Designing a minibinder against a Rhodobacter thiol:disulfide interchange protein

The site on this Rhodobacter thiol:disulfide interchange protein posed a problem of mixed chemistry. Hydrophobic side chains lay among glycine- and proline-rich loops with exposed backbone, bordered by lysines, arginines and glutamates. A binder had to cover the nonpolar surface without stranding the polar groups around it.

Target sequence: MLRLFVLYTALALCANAAPAADLSALKQGEMKKLAVFTEPLALPEIPFVDETGTRHRLADYRGKVVLLNLWATWCAPCRKEMPDIAALQAEIGGDDFTVLTVASSNRDTQAKVGAFFEKQGITQLPRMIDETERLPRALGVPGLPASFLIDRQGQIVAQLLGPADWSSPEAKAVIAALRAE

Starting binder, 70 residues: GDFYYFDDDDEFFYALENFFRRNFKGNKDEMRDYMKNNPFFREFLKQLKDFDPDQYEKFQKFLEDRYFDQ

Structure prediction before any mutation:
């Protein structure tokens, strides 16, 4: 009886350190569609390029919680959600959280991405292009938009396929939970 | 269900067909290897099956009809 009680207590303490269960409890409202991975997934090593021609990889952002958003200028639902994503970045972006908006399309150029952001008054989102379209293939998403949550260790913990209001209280609650780890 | 980013089945299957045509260009062996071994695509399928099993079965039938010669 005493040995079984001690083992049960130890197992309960280990179970209390499982952060993935916290995200699943936060799948409400705009985050109902959030798919929380049972096992966090490793980052693909696919490069993408900013407006200066500098190559980036997702691993370069380790240390921050990242909202990765795959989009394209020709994607109507992508364009519709972009103001909400920009508002999120403006509100909570900083040393420990950032949005990475990557145009994954061989039909996009810096001129097209820039023109869209200027038309919308968006100044705080990165102008990244994956012109080889390798990110959607590596990340197993057949369409756009697609968003991924990446923890500080560089592990992909959740995805959301299709548009969402990323400035919603539900989205911020999910991101706050990742930032608190 | 409500877990797809498309409003109807026809848009969903059109996007899937374009994705596979763009990435595999009719190479069914490469496509099957990708679906078997890509962990993100397997997670997508797992979640589709869990949240919308009717849509999952339609997706499996679509793949069988278009890309599997068995």
């Amino acid at each position: 009886m005493l040995r079984l009680f001690v083992l049960y207590t130890a197992l309960a303490l280990c179970a209390n350190a499982a952060p993935a269960a916290d995200l699943s409890a936060l799948k409400q409202g705009e985050m109902k569609k959030l798919a929380v991975f049972t096992e966090p997934l490793a980052l693909p090593e696919i490069p993408f390029v900013d407006e200066t021609g500098t190559r980036h990889r997702l691993a370069d952002y380790r240390g921050k919680v990242v909202l990765l958003n795959l989009w394209a200028t020709w994607c109507a639902p992508c364009r519709k959600e972009m103001p909400d994503i920009a508002a999120l970045q403006a509100e909570i972006g900083g040393d420990d959280f950032t949005v990475l908006t990557v145009a994954s399309s061989n039909r996009d150029t810096q001129a097209k991405v820039g023109a869209f952001f200027e038309k919308q008054g968006i100044t705080q989102l990165p102008r990244m292009i994956d012109e080889t379209e390798r990110l959607p293939r590596a990340l197993g998403v057949p369409g756009l938009p697609a968003s991924f949550l990446i923890d500080r260790q560089g592990q992909i913990v959740a995805q959301l396929l299709g548009p969402a209001d990323w400035s919603s209280p539900e989205a911020k609650a999910v991101i706050a939970a990742l930032r608190a780890e | 269900g409500d877990f797809y980013y498309f409003d109807d089945d026809d848009e969903f299957f059109y996007a899937l067909e374009n994705f596979f045509r763009r990435n595999f260009k009719g190479n069914k062996d490469e496509m099957r290897d990708y679906m078997k071994n890509n962990p993100f695509f397997r997670e997508f399928l797992k979640q589709l099956k869990d949240f919308d099993p009717d849509q999952y079965e339609k997706f499996q039938k679509f793949l069988e009809d278009r890309y599997f010669d068995q």

All structures were computed, and the effect of each sequence change was inferred from the predicted interface, with nothing measured. A script chose the mutations, and each variant was made from the running best and compared with it. Mutated positions always belong to the binder.

The first variant was L16F+F19Y+F41W. L16 had rested on target P142, F19 on target P136, R137 and P142, and F41 on target G140. The prediction was a regression from the running best, the starting design. No reliable pose emerged. All three side chains grew, so crowding was a possible cause.

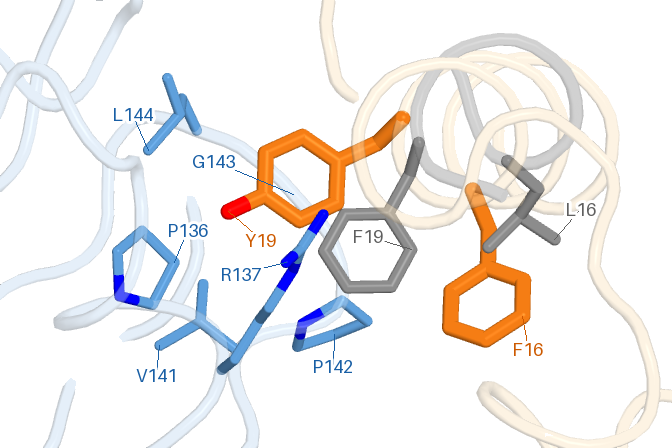
Binder F19Y and L16F near target P136, R137 and P142, with old side chains gray, new ones orange and target residues blue. Each close-up shows one of several predicted models, with close polar atoms joined by dashes; a bond that most other predictions lack is treated as absent in the text.

F41P+Q47K changed two residues of helix 3, which had touched target G140 and A35 respectively. Predicted affinity fell, and the model could not place the binder with confidence. Proline lacks the amide hydrogen a helix uses and may have distorted it, though the lysine could also have contributed.

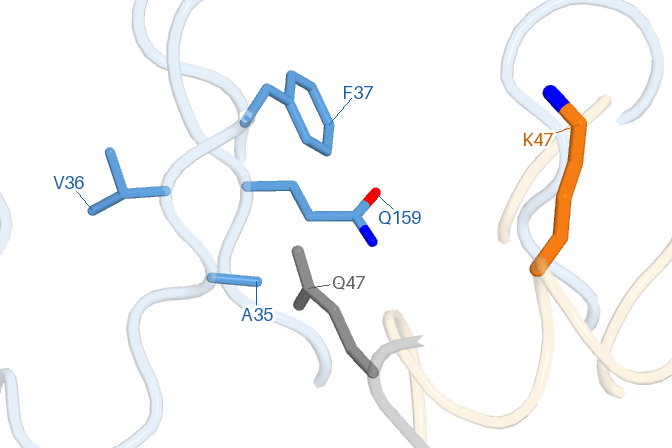
Q47K near target A35 and F37, with the variant laid onto the earlier pose.

In F3L+F6Y+N23F, the old F3 had packed against target K33, F6 had no lasting contact, and N23 had lain against target R137 with a backbone hydrogen bond. Computed affinity went down. The pose was too uncertain to show why.

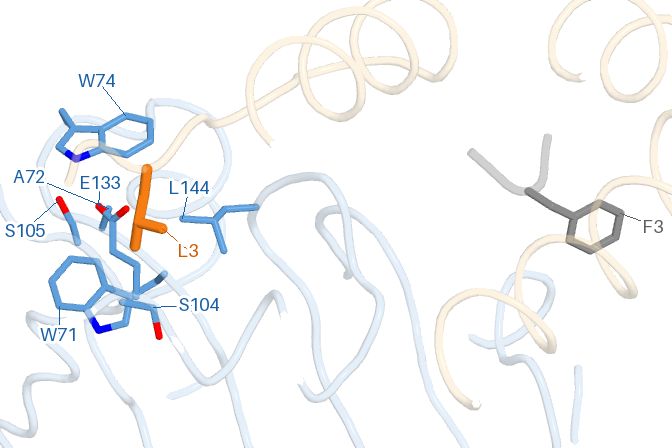
F3L near target W74 and L144, with the variant laid onto the earlier pose.

Y5R+A15I replaced a tyrosine lying on target G143, L161 and G162 and an alanine that grazed target P142. The prediction showed essentially no change, and the starting design stayed. R5 found no stable partner, and I15 only brushed target P142 and G143. Binder Y4 moved onto target L161, perhaps compensating for the lost ring.

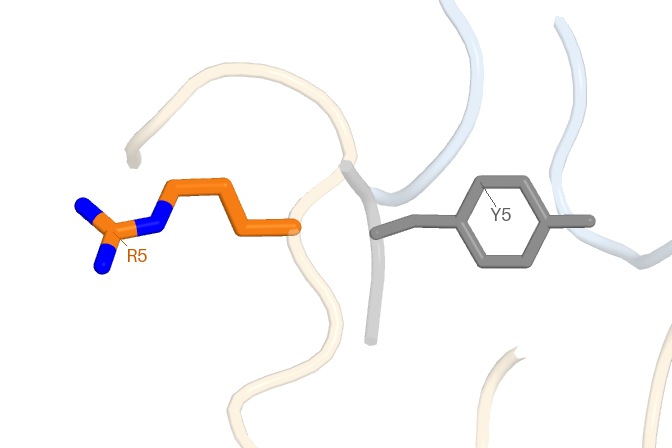
Y5R, with the old binder laid onto the new pose and no target residue close enough to draw.

Y4L+Q47H altered Y4, which had no steady contact in the running best, and Q47, which sat against target A35. Predicted affinity rose, and both mutations were carried forward. H47 kept A35, packed against target K33 and hydrogen-bonded to its backbone, while L4 stayed unengaged. Histidine was the likelier contributor, offering a flat ring and hydrogen bonding in one side chain.

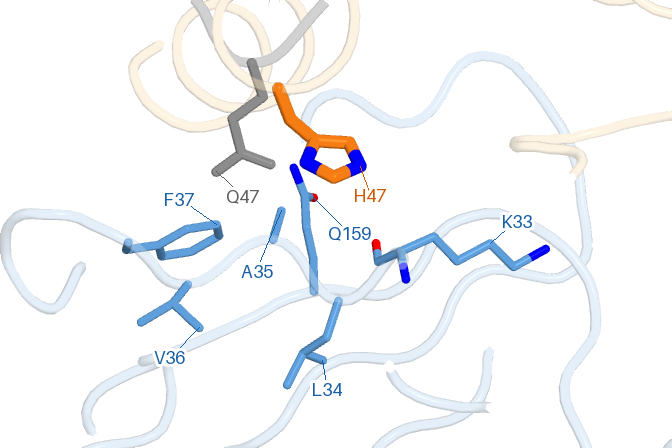
Q47H beside target K33, L34 and A35.

In F3E+Y34F, the old F3 had only skimmed target K33 and L161, while Y34 in helix 2 had packed on target R137 and hydrogen-bonded to its backbone. Computed affinity went up, making this the running best. E3 formed a salt bridge with target K32, and F34 settled on target G140. Binder Y5 also gained a hydrogen bond to the target K33 backbone. An acid plausibly suited this lysine-rich edge, and a ring the bare surface of a glycine.

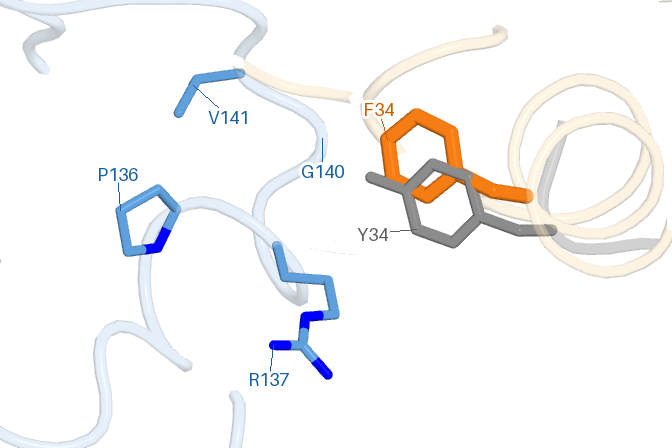
Y34F near target R137 and G140.

D7F+F20I+F40V changed two residues without steady contacts, along with F40, which had nestled among target F37, L41, L139 and I156 and made a backbone hydrogen bond with target Q159. The prediction was a large regression, with no trustworthy pose. Shrinking F40 was the main suspect, since valine could fill much less of that hydrophobic patch.

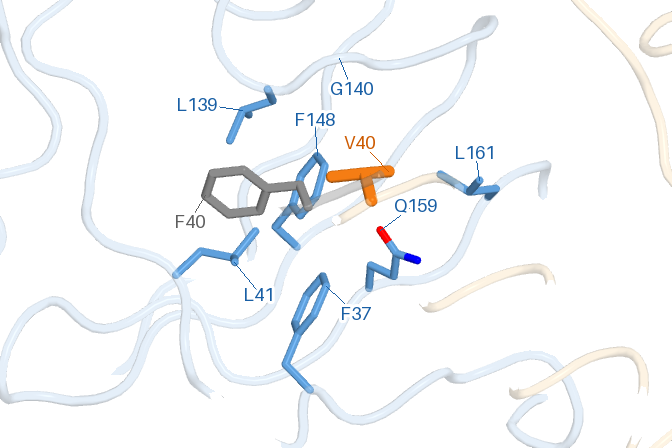
F40V among target F37, L41, L139 and F148.

Y5M+F51L removed two rings from the lysine-rich edge. Y5 had packed on target K33 and hydrogen-bonded to its backbone, and F51 had lain against target K32. Predicted affinity dropped. M5 and L51 made only glancing contacts, suggesting that in this pose the rings covered the lysines' carbon chains better.

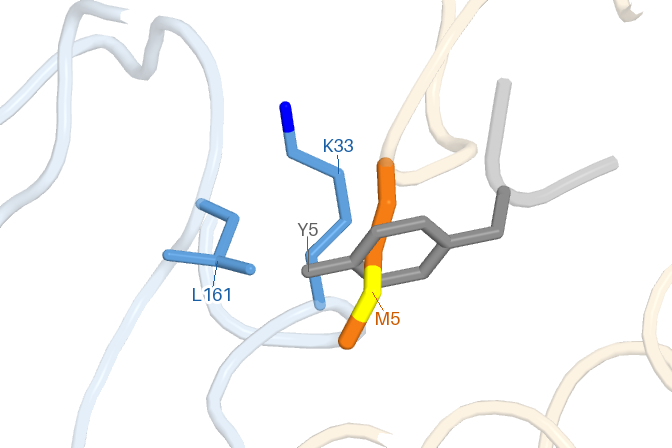
Y5M near target K33 and L161, with the old binder laid onto the new pose.

In F34D+E43K, F34 had covered target G140, while E43 had packed on target F37 and hydrogen-bonded to the side chain and backbone of target T38. Computed affinity was down. D34 made a salt bridge with target R137, and K43 touched target F37 and L41 and bonded to the target E39 backbone. These apparently did not repay the lost G140 packing and T38 bonds.

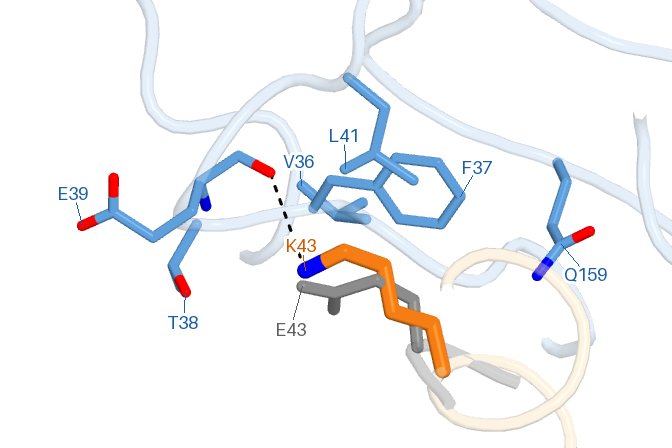
E43K beside target F37, T38 and E39.

F19M+F41N replaced F19, which had spanned target P136, R137, V141 and P142, and F41, which only grazed target G140. The model predicted a regression. M19 retained just V141 and P142, N41 remained marginal, and binder N38 lost its hydrogen bond to the target A138 backbone. Reduced aromatic coverage of this stretch was a plausible cause.

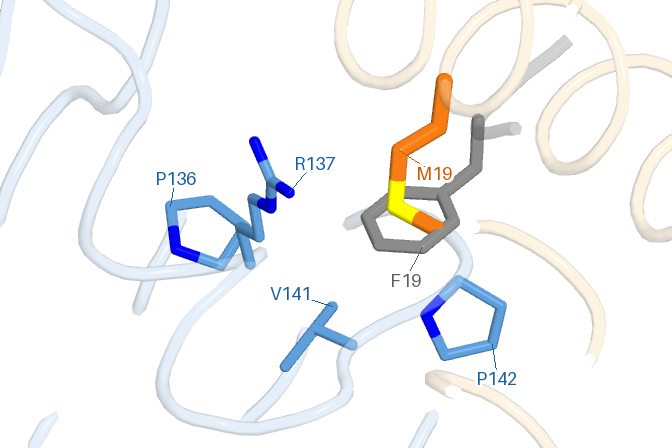
F19M near target P136, R137, V141 and P142.

F6V+D7F+A15V changed two N-terminal loop residues with no steady contacts and an alanine that brushed target P142. Predicted affinity rose, and all three were kept. V6 packed on target W74, C75 and P77, and V15 on target P142. F7 spread over target P142, G143, L144, L161 and G162, forming a backbone-to-backbone hydrogen bond with L144. Binder L4 reached target P136 and L144, while Y5 left target K33. The loop seemed to have found a new hydrophobic seat, which suggested that the earlier setback involving D7F came from its companion mutations.

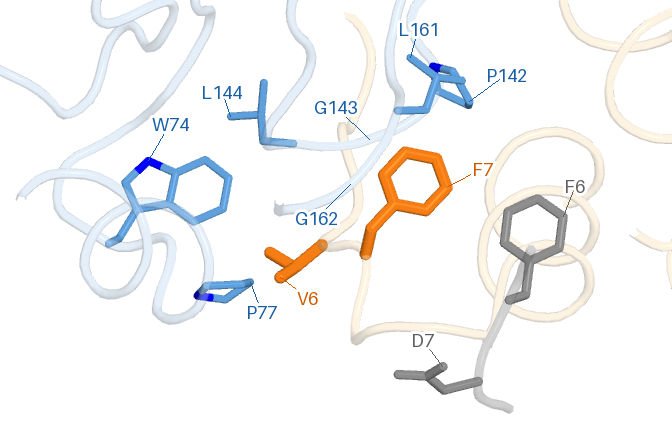
D7F and F6V near target W74, P77, L144 and L161, with the old binder laid onto the new pose.

In Y5P+N23R+E30A, Y5 had by then been pairing its backbone with target P142 and L144, while N23 and E30 had no steady partners. Computed affinity went up, and this became the running best. P5 kept the L144 bond, and binder E3 packed on target W74 and R107, forming a salt bridge with the arginine. A30 made no contact, and R23 sat near the like charge of target R137. Proline may have stiffened the loop in a useful shape, but no mutation was tested alone.

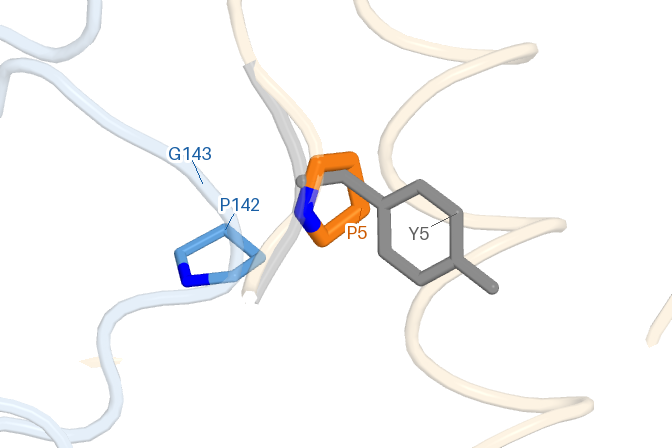
Y5P beside target P142 and G143.

F40V+F44A shrank two rings on helix 3, F40 in its hydrophobic patch and F44 on target L161. The prediction was a large regression. V40 touched target L139 and F148 but lost F37, L41 and I156, and A44 hardly reached L161. Binder E43 lost its bonds to target T38, and binder D10 its salt bridge to target K33. The helix probably needed this bulk to sit properly.

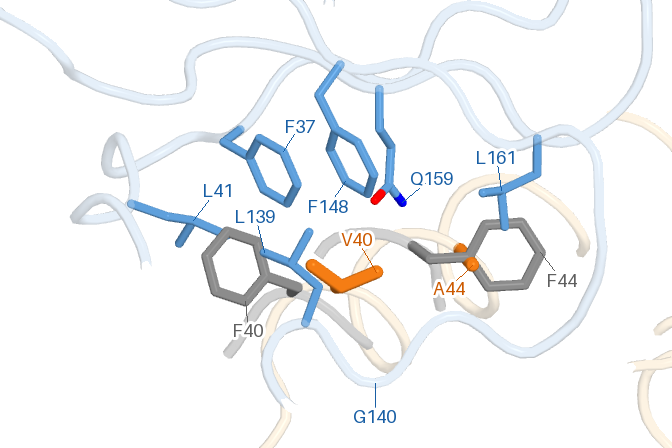
F40V and F44A near target F37, L139, F148 and L161.

R21I+D54K changed residues in helices 1 and 4, neither steadily touching the target. Predicted affinity fell sharply. The new residues made no lasting contact either, yet binder F7 lost its packing on target L144 and the D10 salt bridge disappeared. The contacts did not explain so large a fall, though both mutations might have disturbed the binder's own fold.

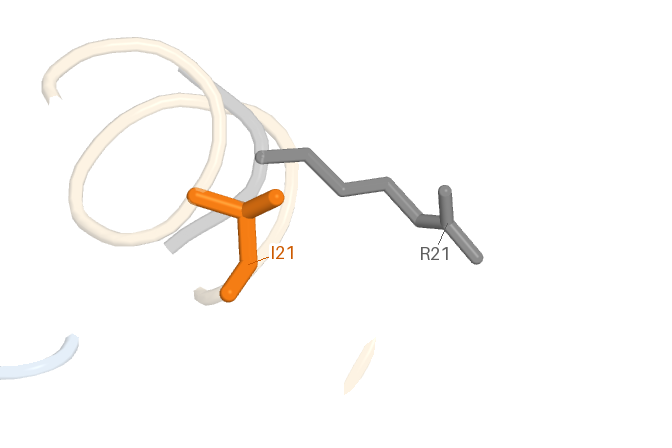
R21I, with the old binder laid onto the new pose and no target residue close enough to draw.

R23K+F40L replaced the arginine near target R137 and the ring among target F37, L41, L139 and I156. Computed affinity went down. K23 had no steady contact, while L40 reached the same partners as F40. Binder F7 slipped off target L144 and G162, and binder D9 replaced D10 at target K33. Leucine may have filled the patch less snugly, although the lysine's share was unknown.

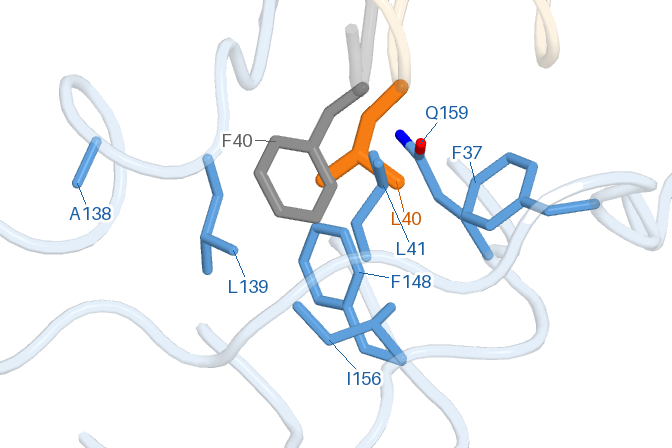
F40L among target F37, L41, L139 and I156.

In V6A+D8G+F19L, V6 had packed on target W74, C75 and P77, D8 had grazed P77, and F19 had rested on target P142. The model predicted a large regression. A6 kept only P77, G8 had no steady partner, and L19 stayed on P142. The D10 salt bridge and binder F34's packing on target G140 were lost. A smaller side chain and a flexible glycine probably loosened the loop.

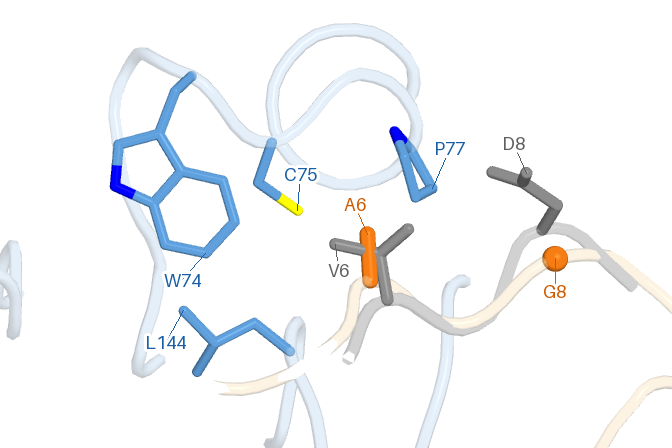
V6A and D8G near target W74, C75 and P77.

The best design overall was the one reached with Y5P+N23R+E30A, carrying F3E+Y4L+Y5P+F6V+D7F+A15V+N23R+E30A+Y34F+Q47H relative to the start. Its predicted binding was far better than the starting design's, and its interface was modelled with confidence.

Final sequence: GDELPVFDDDEFFYVLENFFRRRFKGNKDAMRDFMKNNPFFREFLKHLKDFDPDQYEKFQKFLEDRYFDQ

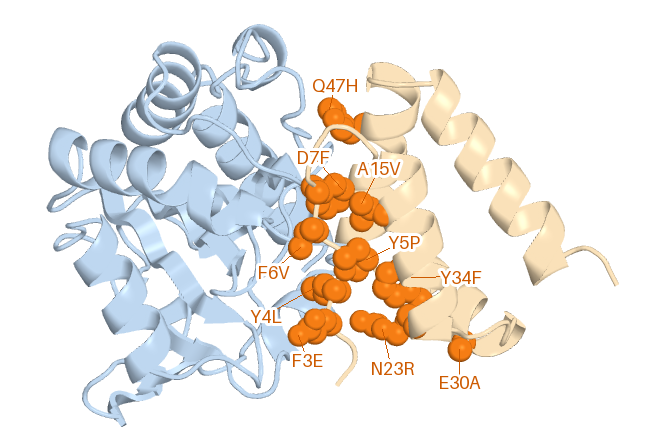
The final complex, with the target pale blue, the binder pale orange and side chains that differ from the start as orange spheres.

The predictions favored two hydrophobic anchors, although mutations always came in groups and single preferences remain inferences. On helix 3, the binder did best with phenylalanine at 40, against target F37, L41, L139 and I156, and at 44, against target L161. In the N-terminal loop, the favored residues were valine at 6 against target W74, C75 and P77, and nonpolar L4 and F7 by target L144, with P5 and F7 bonding to its backbone. Binder L16, F19, F34 and F41 added nonpolar cover over target G140 and P142.

At the rim, the predictions favored binder acids E3 and D10 facing target R107 and K33, E43 hydrogen-bonding to target T38, and the rings of H47 and F51 along the target K32 to A35 loop. They argued against smaller side chains at binder 6, 40 and 44, against replacing F19 or F41, and against trading packing for a salt bridge at 34. They also cautioned against treating residues away from the interface, such as binder R21 and D54, as free to change.